Researcher: The target is an SDR family NAD(P)-dependent oxidoreductase from Pentapetalae, a group of flowering plants, and the sequence may cover just one domain. The binder is a nanobody, with numbering running sequentially along each chain.

Target: MKCKIPIKSRHVFITGGSSGIGLALAHQAASEGARVSILARSIDKLEEARNYIQLSTGVDVAVFAADVRDYDAVSKAVEDAGPIDVLVVNQGVFVPGSWRSRD

Starting nanobody: QVQLQESGGGLVEAGGSLRLSCLGSGLTLSDYHMGWFRQAPGKEREFVASIIPSGDITNYADSVKGRFTISRDNAKNTVYLQMSSLKPEDTAVYYCAGIQSRGKIVWGQGTQVTVSS

A model of the two together, with the target as the first chain:
């Protein structure tokens, strides 16, 4: 992947992003200058993760409370987040048709 | 019970400098990601600067980069914001905040900074 632009300024959306591996991915993406959105069930854990990422990286994070097993809720959150460059599903990687980092 | 106490705010002329301090009480700030936020009248609170526990990495909002410097002195349990080249748009209440990797954010009570033209 020659000449591809880093994820700086790209929008990364991460399900399961308030804890564990998902939080680590969200933190790393923010550290690289990405715009970050995270989805998880617990609004309390989402706010803790948002505050942690902002204080550790300076990047604000959008949060969406939803159960990852509820396809309709996840689909709505993804639509509400606006254009997404990278979608990470913590139980696996779903690459929507709009993923461009491999172009 | 105040766990973070800001000081050093005041009135200053445009182009001037101020140094804000944030003292931890009952908190060991060396365990915390620390930062400064500000809130101007009628606006939402906005991020200004942050510093990781080791002090090796700092982050700044674009509006203050090059003019403000965050630092920490863990031996004094204190975080600083050195503000230079102040502009009227820097007028706000400045809040110190801290968080550990797992936990809720801790906020200070705020200190007023007023920059006159």
């Amino acid at each position: 992947m020659k000449c591809k632009i880093p994820i700086k300024s790209r929008h990364v959306f991460i399900t399961g992003g308030s804890s564990g591996i998902g939080l680590a991915l969200a933190h790393q993406a923010a550290s690289e200058g990405a715009r970050v959105s995270i989805l998880a069930r617990s609004i309390d854990k989402l706010e803790e993760a948002r505050n942690y990422i902002q204080l550790s990286t300076g990047v604000d994070v959008a949060v969406f409370a939803a159960d990852v097993r509820d396809y309709d809720a996840v689909s709505k959150a993804v639509e509400d987040a606006g254009p997404i460059d990278v979608l990470v599903v913590n139980q696996g990687v779903f690459v929507p048709g709009s993923w461009r980092s491999r172009d | 019970q105040v766990q973070l106490q800001e000081s050093g705010g005041g009135l200053v002329e445009a182009g001037g400098s101020l140094r804000l301090s944030c003292l931890g009480s009952g908190l060991t700030l060396s365990d915390y990601h620390m930062g400064w936020f500000r809130q101007a009248p009628g606006k939402e609170r906005e991020f200004v600067a942050s510093i990781i526990p080791s002090g090796d990495i700092t982050n700044y909002a674009d509006s203050v980069k090059g003019r403000f410097t965050i630092s920490r002195d863990n031996a004094k349990n204190t975080v600083y914001l050195q503000m230079s080249s102040l502009k009227p748009e820097d007028t706000a209440v400045y809040y110190c905040a801290g968080i550990q990797s797992r936990g809720k954010i801790v906020w200070g009570q705020g200190t007023q900074v007023t920059v006159s033209s």

Where is the site?

Modeller: It centres on a helix of the target, from E48 to T57, and the loop residue G58. The nanobody's H33, F37, F47, I99 and I105 gather around the target's N51, Y52, Q54 and L55. Its S50 hydrogen-bonds to the backbone of L55, and its K104 forms a salt bridge with E48. All structures and outcomes here are computed rather than measured, with each swap's effect inferred from a prediction of the interface.

Researcher: How does the nanobody with S101R compare with the starting design in affinity?

Modeller: It is predicted to match it closely. Serine and arginine at this CDR3 position both rest against the target's Y52. The extra length and positive charge find no new partner, so the starting design stays the best design so far.

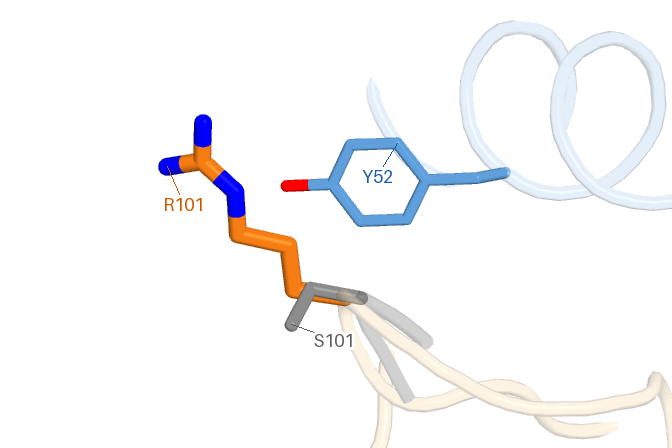
S101R beside the target's Y52, with the old side chain gray, the new one orange and target residues blue. The close-ups each come from a single predicted structure, whose polar contacts are dashed; the discussion ignores those that don't recur across predictions.

Researcher: If K104H were the only difference, would binding remain the same?

Modeller: No, it is predicted to fall sharply. The model can no longer place the nanobody with confidence. Histidine is shorter than lysine and mostly uncharged, so I infer that this design depends on the salt bridge from CDR3 to the target's E48. K104 stays.

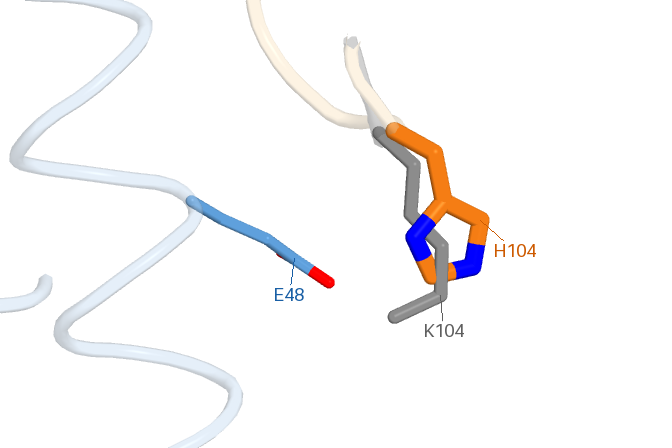
K104H near the target's E48, with the variant laid onto the earlier design's pose.

Researcher: Is N59D+Q100I likely to harm binding?

Modeller: Yes, the predicted harm is large. N59 in CDR2 lies against the target's T57 and G58, while Q100 in CDR3 only grazes Y52. The variant has no reliable pose. A negative charge beside the helix end, where backbone carbonyls point outward, may be unwelcome, but the swaps cannot be judged separately.

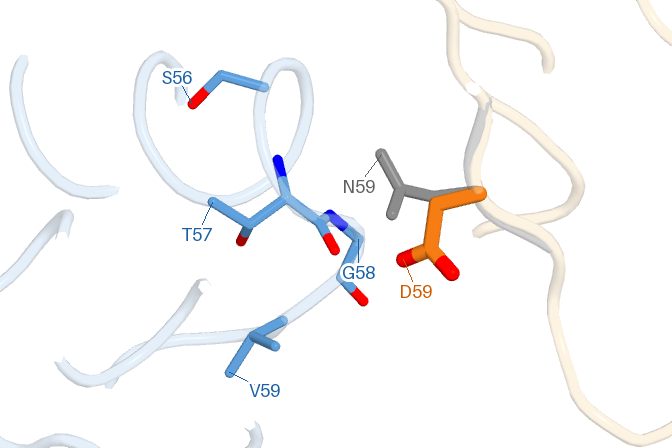
N59D near the target's S56 to V59, with the variant laid onto the earlier design's pose.

Researcher: Does N59R+G103R leave binding intact?

Modeller: No, it badly impairs predicted binding. One arginine replaces the asparagine against the target's T57 and G58, and the other replaces a CDR3 glycine that brushes E48. Pairing with that glutamate might seem attractive, but no dependable pose emerges. Added bulk or lost loop flexibility could be responsible.

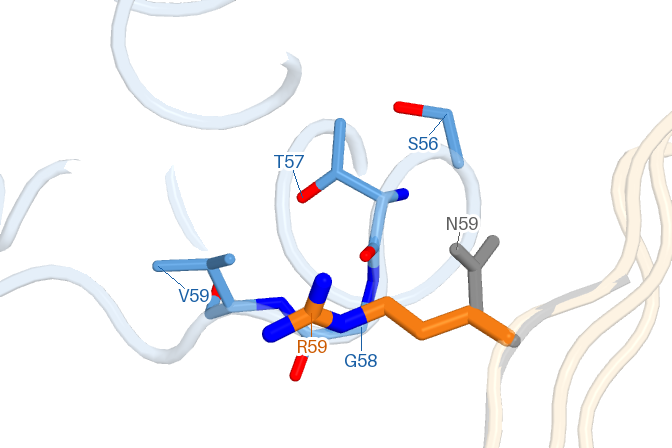
N59R near the target's S56 to V59, with the variant laid onto the earlier design's pose.

Researcher: After N59T+G98R+I105L, does the binder attach better?

Modeller: No, it is predicted to attach far less well. Besides changing the contact with the target's T57 and G58, this puts a long, charged chain where G98 skims L55, and reshapes I105, which leans on N51 and L55. Crowding around L55 is plausible, but the placement is too uncertain to show it. The starting design still leads.

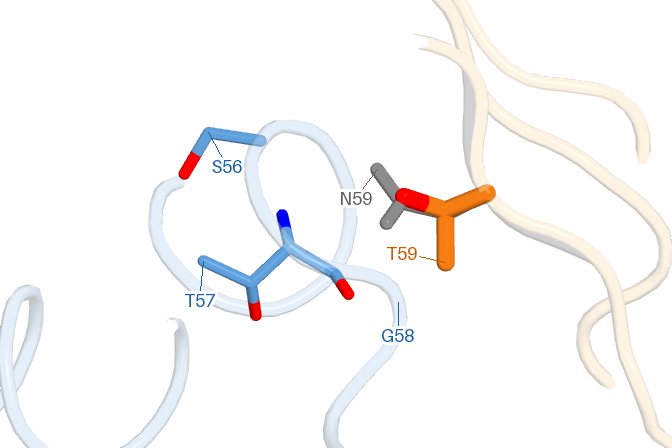
N59T near the target's S56, T57 and G58, with the variant laid onto the earlier design's pose.

Researcher: How does S50R+R102F compare with the best design so far?

Modeller: It outperforms it in predicted affinity, and both swaps carry forward. In CDR2, S50 reaches only the target's L55. R50 stretches along L55, T57 and G58 and hydrogen-bonds to the backbone of S56 and T57. Arginine suits a helix end, where exposed carbonyls can accept its hydrogen bonds. Position 102 in CDR3 has no lasting contact before or after, so R50 is the likelier contributor, though it is not isolated.

Nearby contacts shift too. The nanobody's F37 trades Q54 for N51, I105 gains Y52, F47 loses G58 and N59 loses T57. Its E44 also comes near the target's E47, a pairing of like charges.

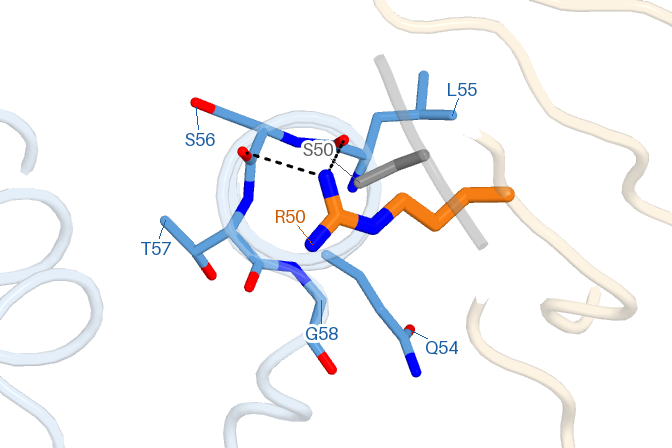
S50R beside the target's Q54, L55, S56, T57 and G58.

Researcher: If G35D+N59R were the only difference from that design, would binding remain the same?

Modeller: No, a large decrease is predicted, along with a different pose. G35 in CDR1 lightly touches the target's L55, whereas D35 hydrogen-bonds to Y52 and S56. Position 59 leaves G58 and only grazes the target's S31. New hydrogen bonds need not mean a better interface when the whole arrangement changes.

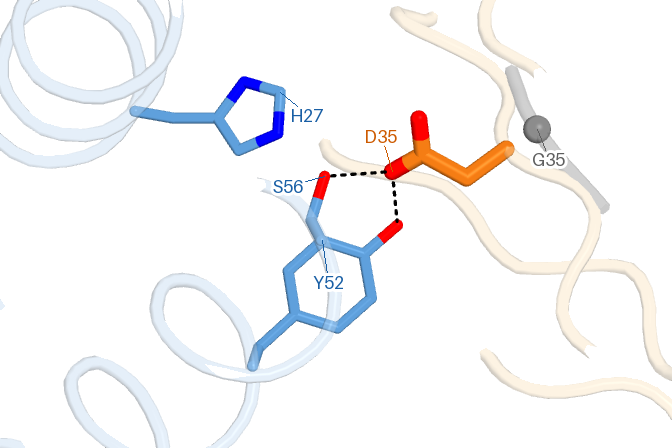
G35D with the target's H27, Y52 and S56, the old binder laid onto the new pose.

Researcher: Is H33T+R50H+I99D likely to be harmful?

Modeller: Yes, the model expects severe harm, and the pose shifts. The nanobody's H33, R50 and I99 cover the target's Y52 and L55 to G58. Afterwards T33 and H50 hydrogen-bond to N90, and D99 sits against G20 and I21. Losing arginine's reach while charging a hydrophobic contact probably removes much of the hold on the helix.

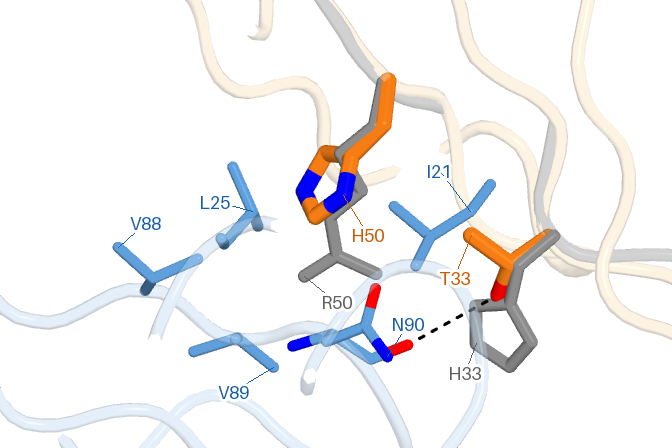
R50H and H33T with the target's I21, L25 and V88 to N90, the old binder laid onto the new pose.

Researcher: Does R50Y+G103A leave binding intact?

Modeller: No, predicted binding suffers greatly, with no trustworthy placement. Tyrosine is large, but its rigid ring cannot copy arginine's hydrogen bonding to the backbone of the target's S56 and T57. That suggests size alone is insufficient, although losing G103, which now brushes Y52, may also matter.

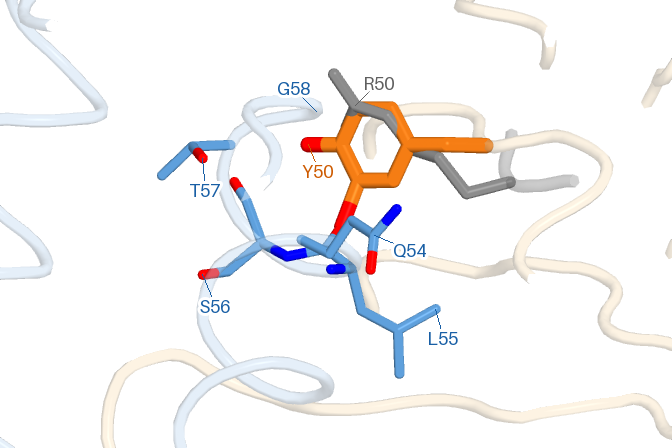
R50Y beside the target's Q54 to G58.

Researcher: After M34D+R50S, does the binder attach better?

Modeller: No, the prediction is far weaker attachment, and the pose becomes uncertain. Restoring serine gives up the reach to the target's T57 and G58. Yet the starting design manages with serine, so M34D is also suspect. M34 hardly meets the target's L55 and usually points into a nanobody's core, where a charge is costly. The S50R+R102F design remains ahead.

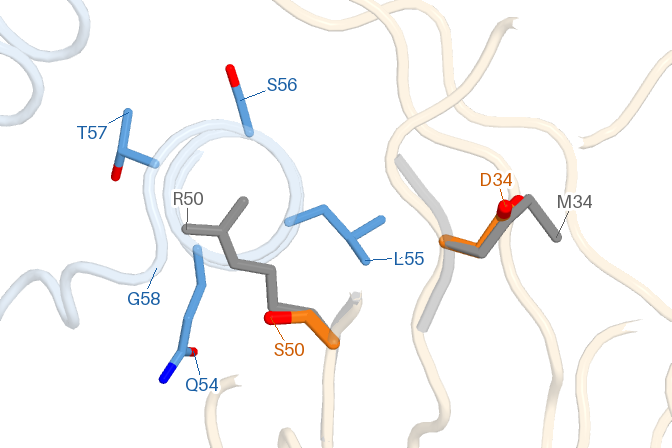
R50S and M34D with the target's Q54 to G58, the variant laid onto the earlier design's pose.

Researcher: How does L29I+I99T+G103S compare with the best design so far?

Modeller: Its predicted affinity is higher, so all three swaps are kept. Position 29 in CDR1 stays clear of the target. The smaller T99 keeps isoleucine's contacts with the target's Y52 and L55, and S103 skims Y52 as glycine does. The new feature is a hydrogen bond from the backbone of the nanobody's F102 to Y52. CDR3 may settle more snugly, but no single swap can take the credit.

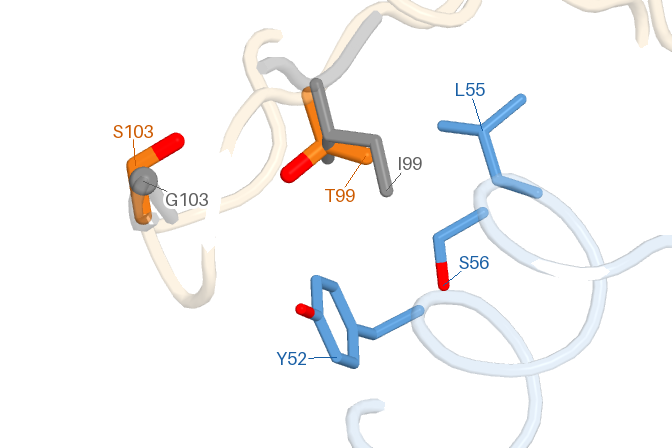
I99T and G103S beside the target's Y52, L55 and S56.

Researcher: If T99M were the only difference, would binding remain the same?

Modeller: No, it is predicted to decrease. Methionine keeps the target's Y52 and L55 and adds S56, but the nanobody's H33 loses L55. I infer that the longer chain intrudes on its neighbour, and that a compact residue fits better. T99 stays.

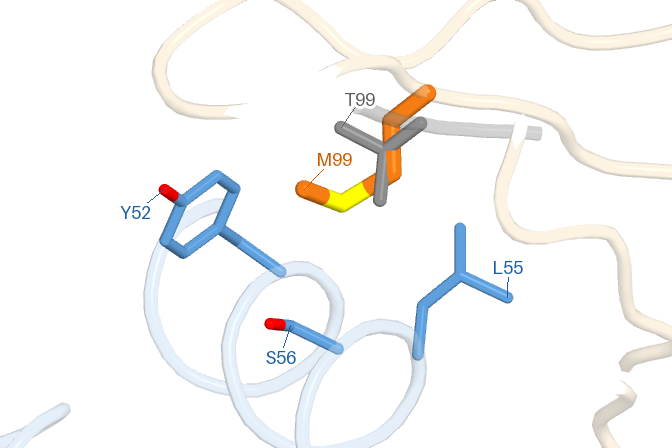
T99M beside the target's Y52, L55 and S56.

Researcher: Is H33V+N59M+S101I likely to be harmful?

Modeller: Yes, it is expected to weaken binding. V33 keeps the target's L55 but loses histidine's contact with S56. M59 still meets G58, and I101, like serine, only grazes Y52. The nanobody's R50 moves a backbone hydrogen bond from S56 to L55 and loses G58. The added hydrophobic groups find no new surface and may disturb the hold on the helix end.

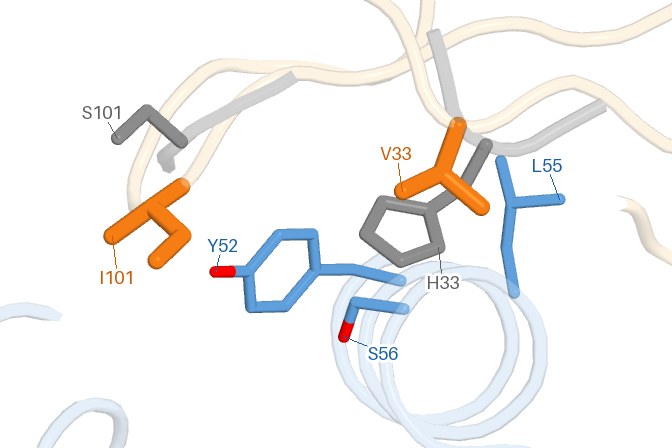
H33V and S101I beside the target's Y52, L55 and S56.

Researcher: Does G98Y+F102Y+S103D leave binding intact?

Modeller: No, it impairs predicted binding. In the best design so far, F102 nestles against the target's A24, H27 and Y52, with its backbone bonded to Y52. Y102 holds none of these steadily. D103 picks up L23, Y98 still only brushes L55, and the nanobody's H33 loses L55. The added hydroxyl may suit that largely hydrophobic patch poorly, or the other swaps may displace the loop.

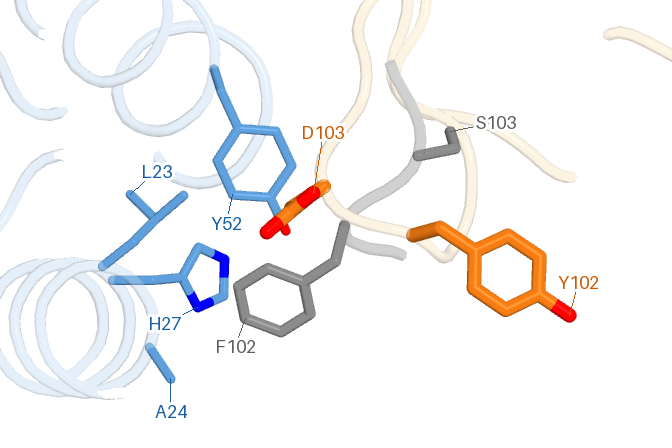
F102Y and S103D beside the target's L23, A24, H27 and Y52.

Researcher: After K104H on the best design so far, does the binder attach better?

Modeller: Yes, it is predicted to attach better, and the swap is kept. By now K104 only grazes the target's E48, so there is no salt bridge to lose, which may explain the contrast with the earlier trial. H104 lightly touches Y52 and the nanobody's T99 gains S56, while H33 loses L55 and F102 loses its backbone hydrogen bond. These contacts do not clearly explain the gain.

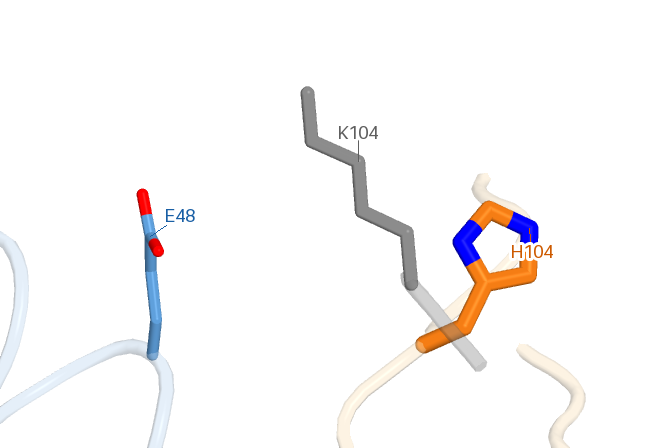
K104H near the target's E48.

Researcher: How does N59Q+T99L+I105Y compare with that design?

Modeller: It falls far short in predicted affinity. Q59 and L99 keep their predecessors' partners. I105 rests on the target's N51 and Y52, whereas Y105 gives up N51 and hydrogen-bonds to the backbone of Y52. Elsewhere the nanobody's R50 gains a backbone bond to L55, but H33 loses S56, F37 loses L55 and F102 loses A24. All three replacements are larger, and together they may prise the surfaces apart.

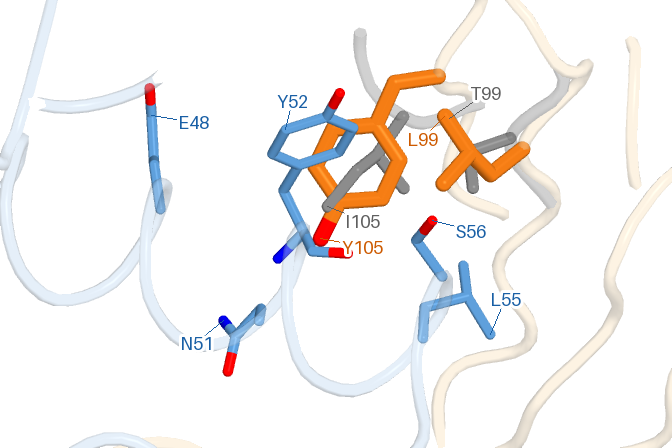
I105Y and T99L beside the target's E48, N51, Y52, L55 and S56.

Researcher: If S54D were the only difference, would binding remain the same?

Modeller: Yes, the prediction is about the same. Neither residue at this CDR2 position holds the target, so the charge probably faces solvent. The nanobody's H33 regains the target's L55 without evident benefit, and the swap is not kept.

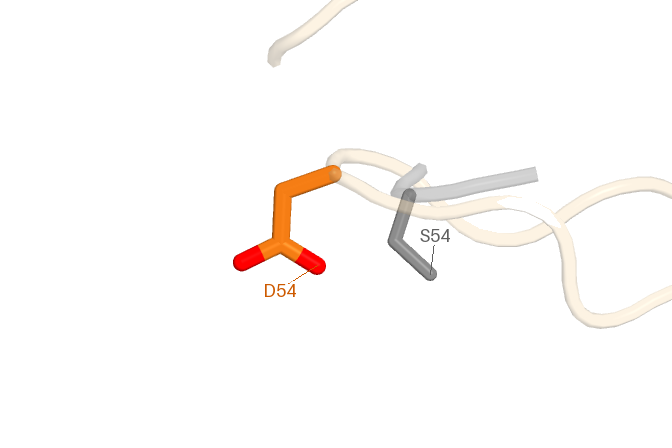
S54D, with no target residue close enough to be drawn.

Researcher: Is I57S likely to be harmful?

Modeller: No, it is predicted to be neutral. This CDR2 position has no lasting target contact as isoleucine or serine, so there seems little to lose. I57 stays.

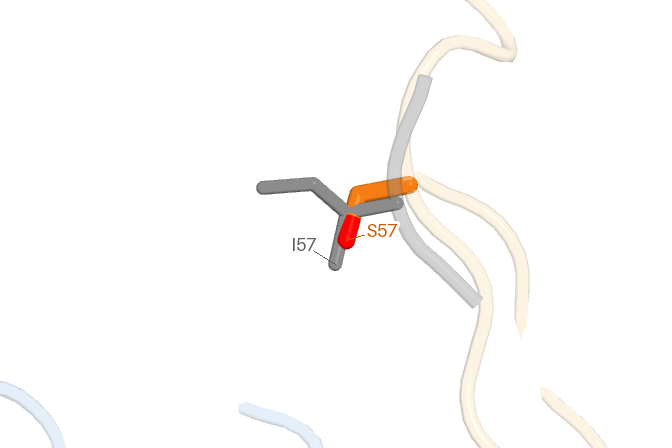
I57S, with no target residue near enough to be shown.

Researcher: Which design is best overall?

Modeller: The one carrying L29I+S50R+I99T+R102F+G103S+K104H. Its predicted binding is far better than the starting design's, and its interface is modelled with confidence.

Final nanobody: QVQLQESGGGLVEAGGSLRLSCLGSGLTISDYHMGWFRQAPGKEREFVARIIPSGDITNYADSVKGRFTISRDNAKNTVYLQMSSLKPEDTAVYYCAGTQSFSHIVWGQGTQVTVSS

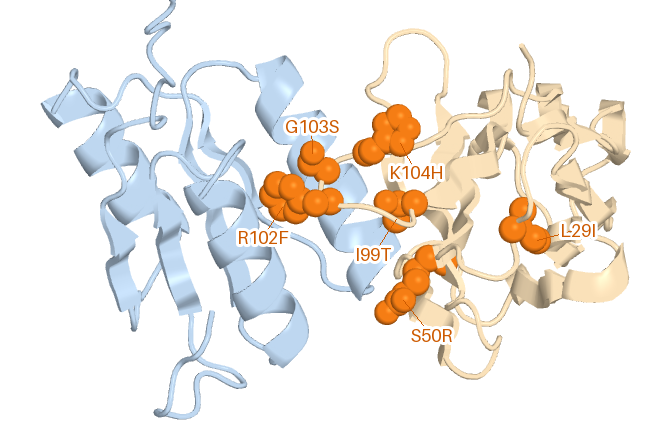
The whole final complex, with the target pale blue, the binder pale orange and side chains that differ from the start as orange spheres.

Researcher: What does this target want from a binder?

Modeller: The predictions favor close coverage of the target's N51 to G58. At the helix end, that means a long hydrogen-bond donor like the nanobody's R50, flanked by H33 on S56 and N59 on G58. Along the helix, they favor compact T99 against Y52, L55 and S56, and aliphatic I105 against N51 and Y52, with the framework aromatics F37, F47 and W107 covering N51, Q54 and L55. The nonpolar ring of F102 suits the patch formed by L23, A24 and Y52.

Position 104 depends on context, with lysine favored while it pairs with E48 and histidine once that pairing has faded. The nanobody's positions 54 and 57 tolerate the swaps tried. The predictions argue against a longer chain at 99. Less certainly, because those swaps come in groups, they argue against replacing R50 or N59, adding bulk at 98 or 105, or putting acidic residues at 34, 35 or 99.